Tuning a minibinder against a bacterial DNA-binding protein

The target is a DNA-binding protein from Gammaproteobacteria, possibly a single domain of it.

Target sequence: MNKKVLTIAKAAKQLGIGRKEIQQKIQSGALETFEGKVSLAELETVFPGATQMETSSIMEKMEFIKDNAYANRVQAAHIPDAYTLMGQVQKLRLEMKMAREEKMAHLRLITELTNSLREMQKSCDNNQKVLIGNLLQLIAKGSQKQL

Starting binder: NDDDEALKALEQLFEVVVEFAKNSGSSANAGLAAKVAAKTIRLWLIVRRRRRRRRRRRRRRRR

Structure prediction before any mutation:
């Protein structure tokens, strides 16, 4: 049940908020200070979502969840700790980055294929030209829906 | 399913490219056919791998 208090400088650094923004809230009365410090709980109220970016806060909340489950005699073998959860989030972010790069390479390949097929069409008979056109439309339709 | 439609279209396209290559009488057209065939196969492999990943995700959601 420890209330965490921070100096204005530390609060700005940890939350990624400009000191001006914190001082403006102090001036308006929306954020109270005592001896140059603000409580983390009030910062969460005034700047919702700011503490979601801080890893140590997530770890503290996950430790509470684990401790509460243990106190209620729940077997905690399947409850991942906060450090494991943060590793899983980092892995998912990397997978999303790789997926975006893969989609870009896929789009480039479709463009290159389309250009090469249009060159090939110039030497095709009319039946082949129509068939290639229909197939290009099917390939483009599938690719657009999945981009 | 859209992946299945795209795979069928790519397979049909590859057959058209093979037929074009059989009837080509010039090195320019033979080279173009090879270029198109390689790109068609590369795209076919990409879409096929994507279908495999999507089928695995659907199975996990049902469980």
């Amino acid at each position: 049940m420890n209330k965490k208090v921070l100096t204005i400088a530390k609060a700005a650094k940890q939350l990624g908020i400009g000191r001006k923004e914190i001082q403006q809230k102090i001036q308006s009365g929306a954020l109270e200070t005592f001896e140059g410090k603000v409580s983390l709980a009030e910062l969460e109220t005034v700047f919702p979502g700011a503490t979601q970016m801080e890893t140590s806060s997530i770890m503290e909340k996950m430790e509470f969840i684990k401790d509460n489950a243990y106190a209620n005699r729940v077997q905690a073998a399947h409850i991942p700790d906060a450090y494991t959860l943060m590793g899983q989030v980092q892995k998912l972010r990397l997978e999303m980055k790789m997926a975006r790069e893969e989609k870009m390479a896929h789009l480039r390949l479709i463009t290159e294929l389309t250009n090469s097929l249009r060159e090939m069409q110039k030497s095709c008979d009319n039946n082949q030209k129509v068939l290639i056109g229909n197939l290009l439309q099917l390939i483009a339709k599938g690719s657009q829906k999945q981009l | 399913n859209d992946d299945d439609e795209a795979l069928k279209a790519l397979e049909q396209l590859f057959e058209v490219v093979v037929e074009f290559a059989k009837n080509s009488g010039s090195s320019a057209n033979a080279g173009l056919a090879a270029k198109v065939a390689a790109k068609t196969i590369r795209l076919w492999l990409i879409v096929r791998r994507r279908r495999r990943r999507r089928r695995r995700r659907r199975r996990r959601r049902r469980r």

All structures and binding changes here are computed predictions, with no measurement to confirm them.

What do the binder swaps Asn29Val, Leu32Ala and Arg53Lys do?

Result: Predicted binding is greatly reduced, and the mutant has no reliable pose. In the starting binder, Leu32 rests against target Glu119 and Met120, Arg53 forms a salt bridge with target Glu102, and Asn29 grazes target Ser123. Alanine probably leaves a gap, though any of the swaps could contribute.

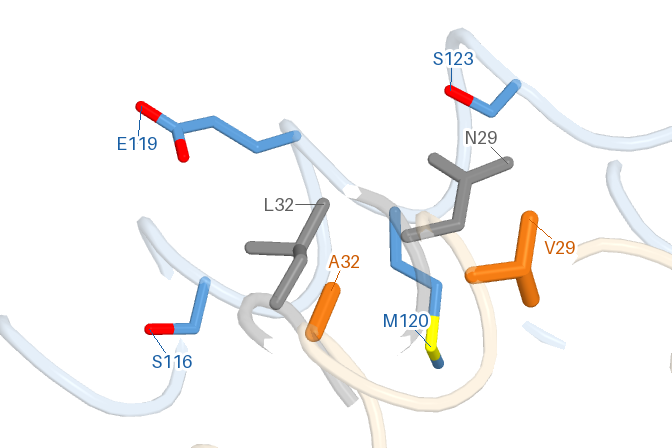
Leu32Ala and Asn29Val near target Glu119, Met120 and Ser123, with old side chains gray, new ones orange and target residues blue. Each close-up shows one of several predicted models, with close polar atoms joined by dashes; some don't hold up in repeat predictions, and the text doesn't count them.

How does the starting binder fare with Leu13Lys, Val17Tyr and Asn29Gln?

Result: It is a far poorer predicted binder, with no clear placement. Leu13 normally meets target Leu117 and Leu135, so lysine would put a charge among greasy side chains. Tyrosine may also crowd Val17's spot against target Met120.

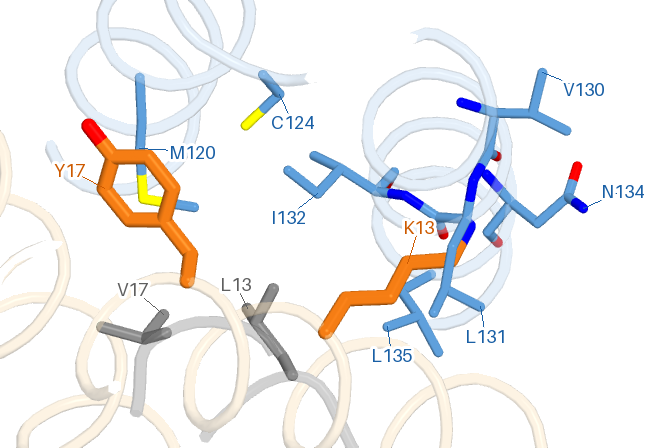
Leu13Lys and Val17Tyr overlaid on the earlier pose, near target Met120 and Leu135.

What about Glu5Ile, Val16Phe and Leu43Ile?

Result: Predicted binding is improved, and this mutant becomes the best design so far. The pose shifts, and Ile5 reaches target Leu138, where glutamate had no steady partner. Phe16 keeps valine's contacts with target Leu131 and Ile132 and adds Cys124 and Gln128. On the second helix, Ile43 trades target His106 for Leu113 while keeping Leu109 and Ile110. Broader nonpolar coverage plausibly explains the shared gain.

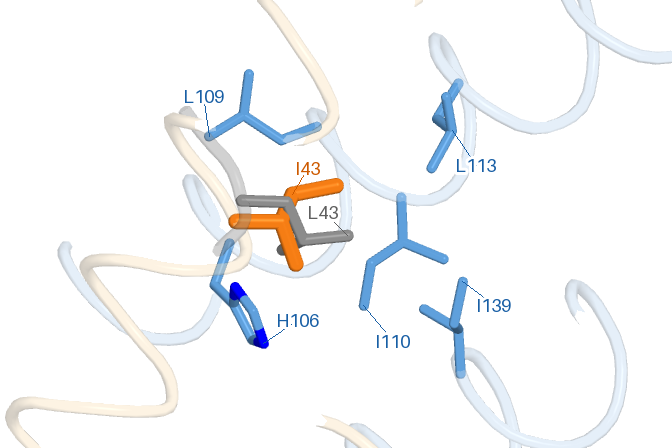
Leu43Ile beside target His106, Leu109, Ile110 and Leu113.

What happens when that design takes Ala9Ser, Phe20Met and Lys39Tyr?

Result: The mutant is expected to be a much weaker binder, and its position is uncertain. Serine puts a hydroxyl against target Leu138 and Ile139, while methionine replaces the flat ring lying on target Met120, Ser123 and Cys124. Tyrosine may fit poorly beside target Glu112 and Leu113.

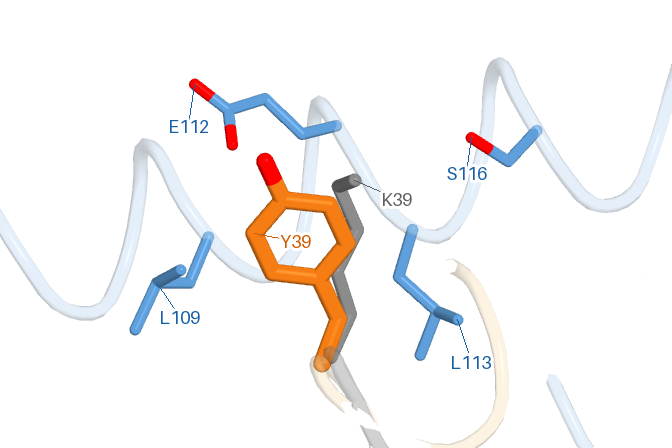
Lys39Tyr overlaid on the earlier pose, near target Glu112 and Leu113.

And with Phe16Ile, Phe20Leu and Ile43Asp?

Result: These swaps are predicted to diminish binding sharply, leaving no dependable pose. Both rings near target Cys124 disappear, and aspartate would face target Leu109, Ile110 and Leu113. Burying a charge there is likely costly.

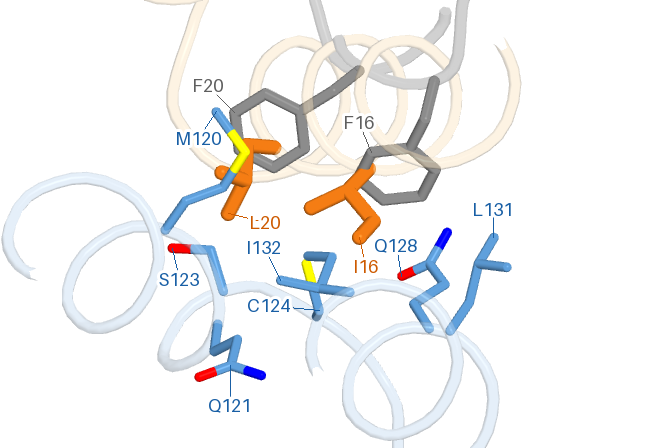
Phe16Ile and Phe20Leu overlaid on the earlier pose, near target Met120, Cys124 and Ile132.

What comes of Gln12Phe, Lys39Arg and Ile43Gln?

Result: Predicted binding is much reduced, with no settled arrangement. Glutamine at binder position 43 is uncharged but polar, hinting that the target's nonpolar patch dislikes more than charge alone. The ring replacing Gln12 beside target Leu135, or the bulkier Arg39, could also matter.

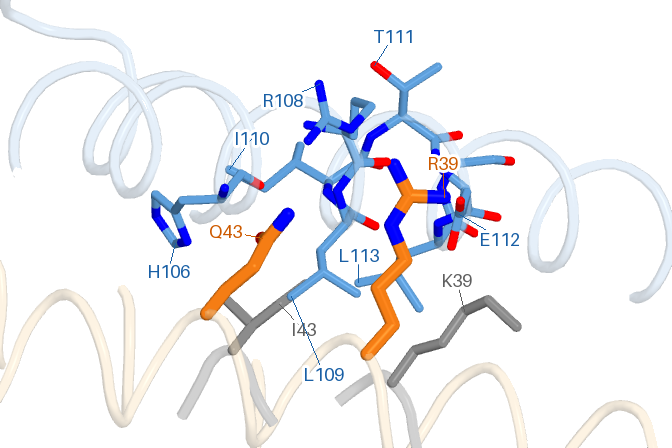
Ile43Gln and Lys39Arg overlaid on the earlier pose, near target Leu109, Glu112 and Leu113.

How do Asp3Leu, Ser27Gly and Lys39Ile play out?

Result: The mutant is a better predicted binder and is now the best design so far. Ile39 keeps lysine's contacts with target Glu112 and Leu113 and adds Leu109. Despite the nearby glutamate, this site may suit a compact hydrocarbon better than lysine, arginine or tyrosine. Leu3 only brushes target Gly142, and Gly27 has no steady partner. Binder Arg50 also gains a hydrogen bond to target His106.

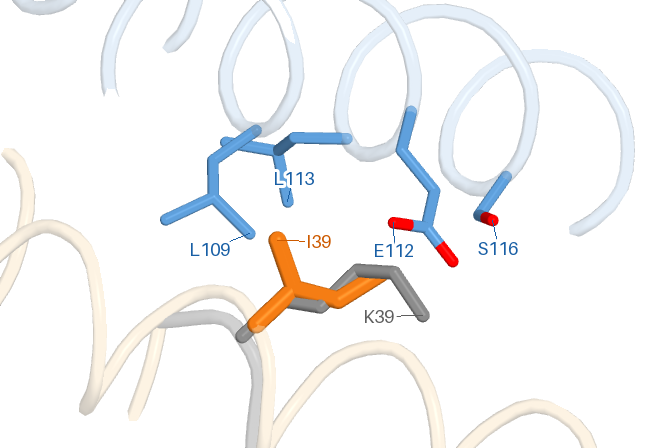
Lys39Ile beside target Leu109, Glu112 and Leu113.

What if that design receives Asp2Pro, Leu13Ala and Leu32Gly?

Result: A far weaker binder is expected, with no trustworthy pose. Leu13 had reached target Leu113, Leu117 and Leu135, and Leu32 had covered target Ser116, Glu119 and Met120. Trimming both probably hollows out the interface. Proline also replaces an aspartate that touched target Lys145.

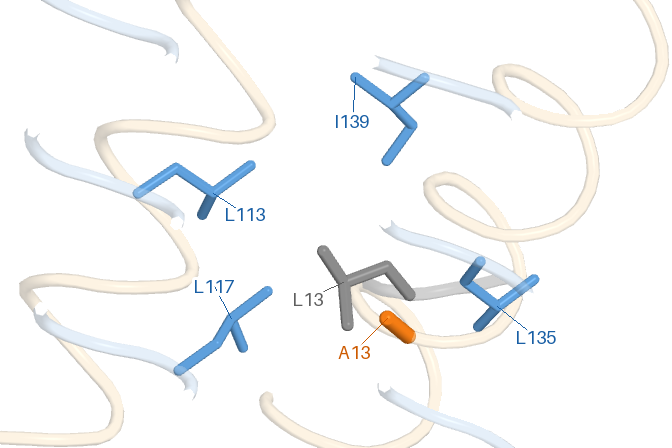
Leu13Ala overlaid on the earlier pose, near target Leu113, Leu117 and Leu135.

What is the effect of Ala9Met, Phe20Tyr and Val36Ile?

Result: Predicted binding is greatly reduced. Tyr20 gains a hydrogen bond to target Ser123, and Ile36 adds target Leu117. But the pose shifts: binder positions 9 and 10 lose target Ile139, and Ile5 loses target Leu138. The larger side chains may pry the first helix out of place, outweighing the new contacts.

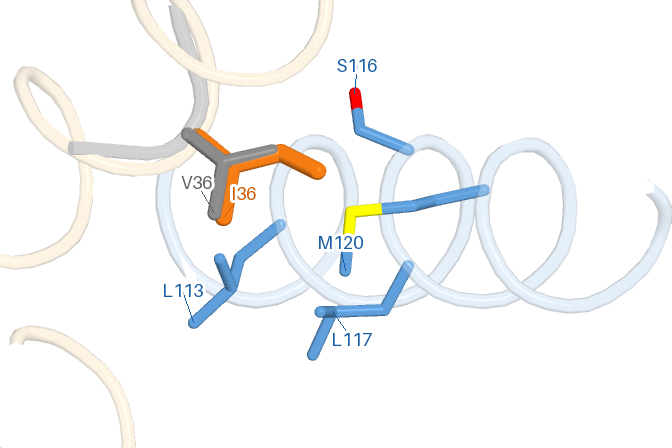
Val36Ile near target Ser116, Leu117 and Met120, with the old binder overlaid on the new pose.

How about Phe20Met, Leu32Trp and Ile46Arg?

Result: This is a much poorer predicted binder that finds no clear seat. Phe20 and Leu32 both normally touch target Met120, so losing one ring and adding a larger one may spoil their fit. Arginine could in principle pair with target Glu102, which Ile46 touches, but no benefit shows.

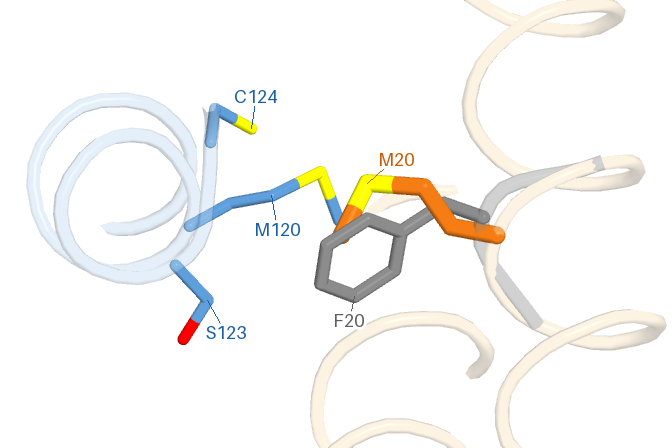
Phe20Met overlaid on the earlier pose, near target Met120, Ser123 and Cys124.

What follows from Gln12Leu, Leu13Ala and Trp44Leu?

Result: The swaps are predicted to diminish binding severely, and the pose is unresolved. Leucine at binder position 12 should suit target Leu135, but apparently cannot make up for shortening Leu13. Trp44 has no steady target contact, though it might support the binder's fold.

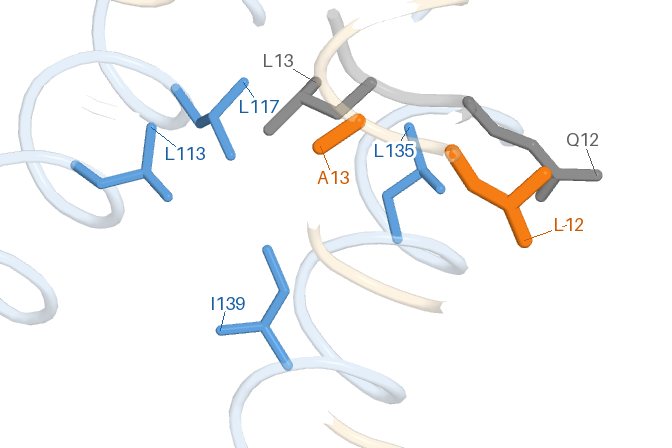
Leu13Ala and Gln12Leu near target Leu113, Leu117 and Leu135.

What do Glu19Gln, Ala30Leu and Arg50Met bring?

Result: Predicted binding is essentially unchanged, so the swaps are not kept. Binder positions 19 and 30 stay clear of the target. Met50 rests against target His106, giving up arginine's hydrogen bond to it and the contact with target Gln146, which suggests that neither is essential.

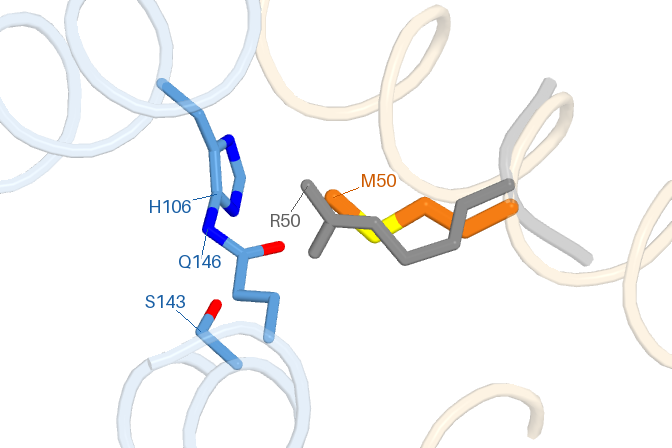
Arg50Met near target His106 and Gln146.

How does the binder respond to Asp2Pro, Ala6Leu and Thr40Ile?

Result: The combination is predicted to boost binding and becomes the best design so far. Leu6 settles against target Ile139, which alanine only skimmed, and binder Leu13 now reaches it too. Ile40, like threonine, only grazes target Leu113, while Pro2 loses target Lys145. Better burial of Ile139 may outweigh this and other losses: Ile5's contact with target Leu138 and Arg49's salt bridge with target Glu102.

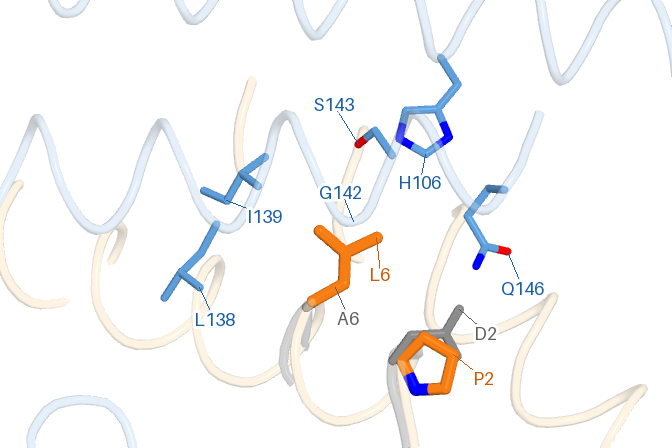
Ala6Leu and Asp2Pro near target Leu138, Ile139 and Gly142, with the old binder overlaid on the new pose.

What do Val17Ala, Phe20Trp and Ala33Val do to that design?

Result: It is expected to be a much weaker binder, without a convincing pose. All three binder positions border target Met120, the last only lightly. Shrinking one side chain and enlarging the others probably disrupts a close fit.

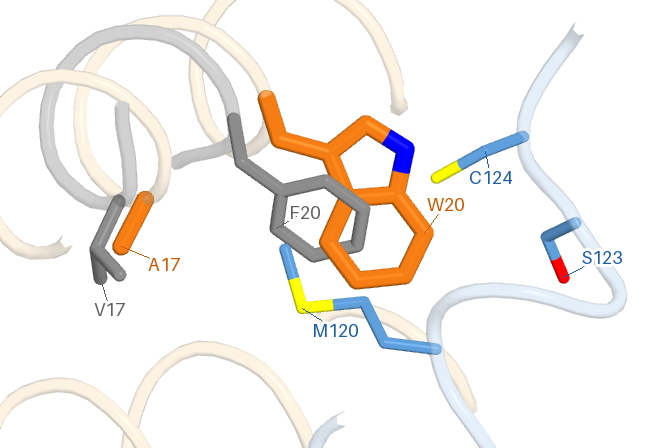
Phe20Trp and Val17Ala near target Met120, Ser123 and Cys124.

And Leu13Ala, Ala38Ser and Leu45Pro?

Result: Predicted binding is heavily reduced, and the pose moves. Ala13 retains target Leu135 but loses Leu113, Leu117 and Ile139, and binder Leu10 also leaves Ile139. Neither Ser38 nor Pro45 has a steady target contact, but proline could bend the second helix.

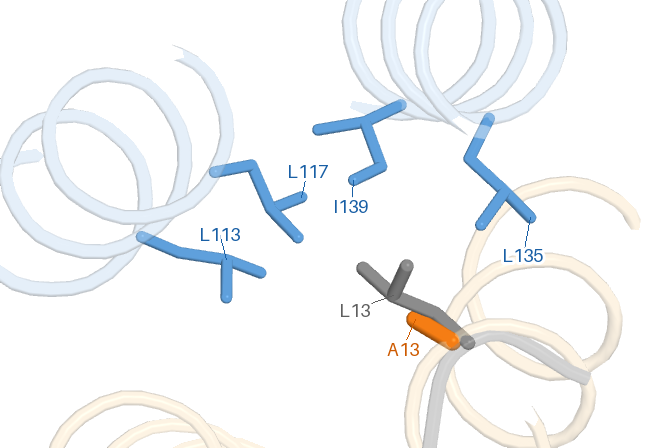
Leu13Ala among target Leu113, Leu117, Leu135 and Ile139.

What happens with Phe14Tyr, Val17Asp and Leu32Ser?

Result: The mutant is a far poorer predicted binder and cannot be placed reliably. Aspartate and serine replace nonpolar side chains covering target Met120, whose greasy surface likely offers them little. Phe14 makes no lasting target contact.

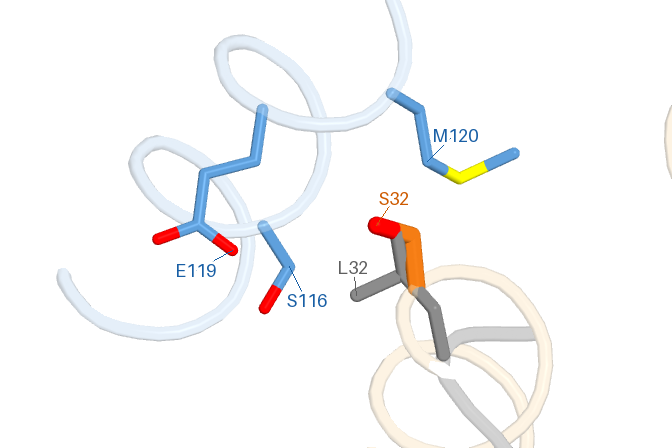
Leu32Ser near target Ser116, Glu119 and Met120.

What about Asn1Ser, Asp4Glu and Arg56Glu?

Result: Predicted binding stays about level, and the best design so far stands. None of these positions steadily touches the target, before or after. Binder Arg49 regains its salt bridge with target Glu102, to no evident advantage.

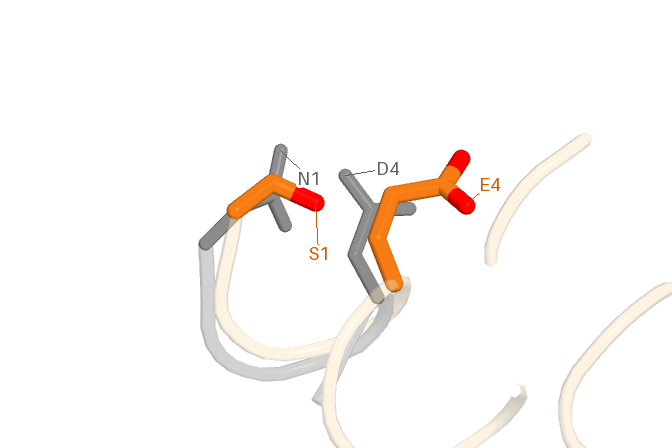
Asp4Glu and Asn1Ser, with no target residue close enough to draw.

How do Ala30Lys, Leu32Gly and Leu45Pro turn out?

Result: They are predicted to diminish binding greatly. Gly32 loses all of leucine's contacts, and in the shifted pose binder Leu10 and Leu13 leave target Ile139. Lys30 and Pro45 have no steady target partners, but proline, like glycine, may destabilize the helix.

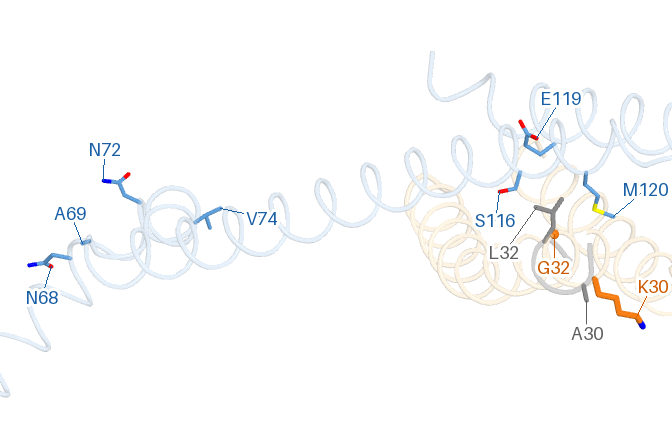
Leu32Gly and Ala30Lys, with target residues including Ser116, Glu119 and Met120.

The best design overall carries Asp2Pro, Asp3Leu, Glu5Ile, Ala6Leu, Val16Phe, Ser27Gly, Lys39Ile, Thr40Ile and Leu43Ile. It is expected to be a much stronger binder than the start, and its interface is modelled with confidence.

Final binder: NPLDILLKALEQLFEFVVEFAKNSGSGANAGLAAKVAAIIIRIWLIVRRRRRRRRRRRRRRRR

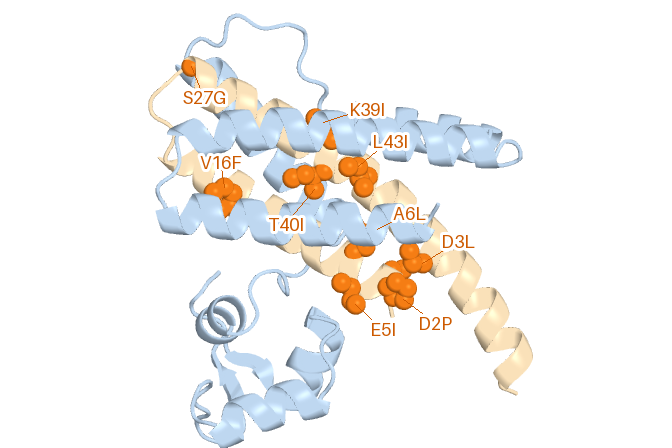
The whole final complex, with the target pale blue, the binder pale orange and changed side chains as orange spheres.

What does this target want from a binder? The predictions favor a closely fitted nonpolar face across two helices, although swaps always come in groups, so individual preferences are inferred. On the binder's first helix, they favor Leu6, a small Ala9 and Leu10 around target Ile139, Leu13 spanning target Leu113, Leu117, Leu135 and Ile139, and Phe16 against target Leu131 and Ile132. Target Met120 appears best covered by binder Val17, Phe20, Leu32 and Val36. On the second helix, binder Ile39 and Ile43 suit target Leu109 and Leu113. Binder arginines pair with target Glu102 at the edge, but such polar links seem secondary.

The predictions argue against shrinking binder Leu13, resizing Val17 or Leu32, replacing Phe20 even with another aromatic, putting polar or charged groups at positions 13, 17, 32 or 43, and placing proline in the middle of a helix.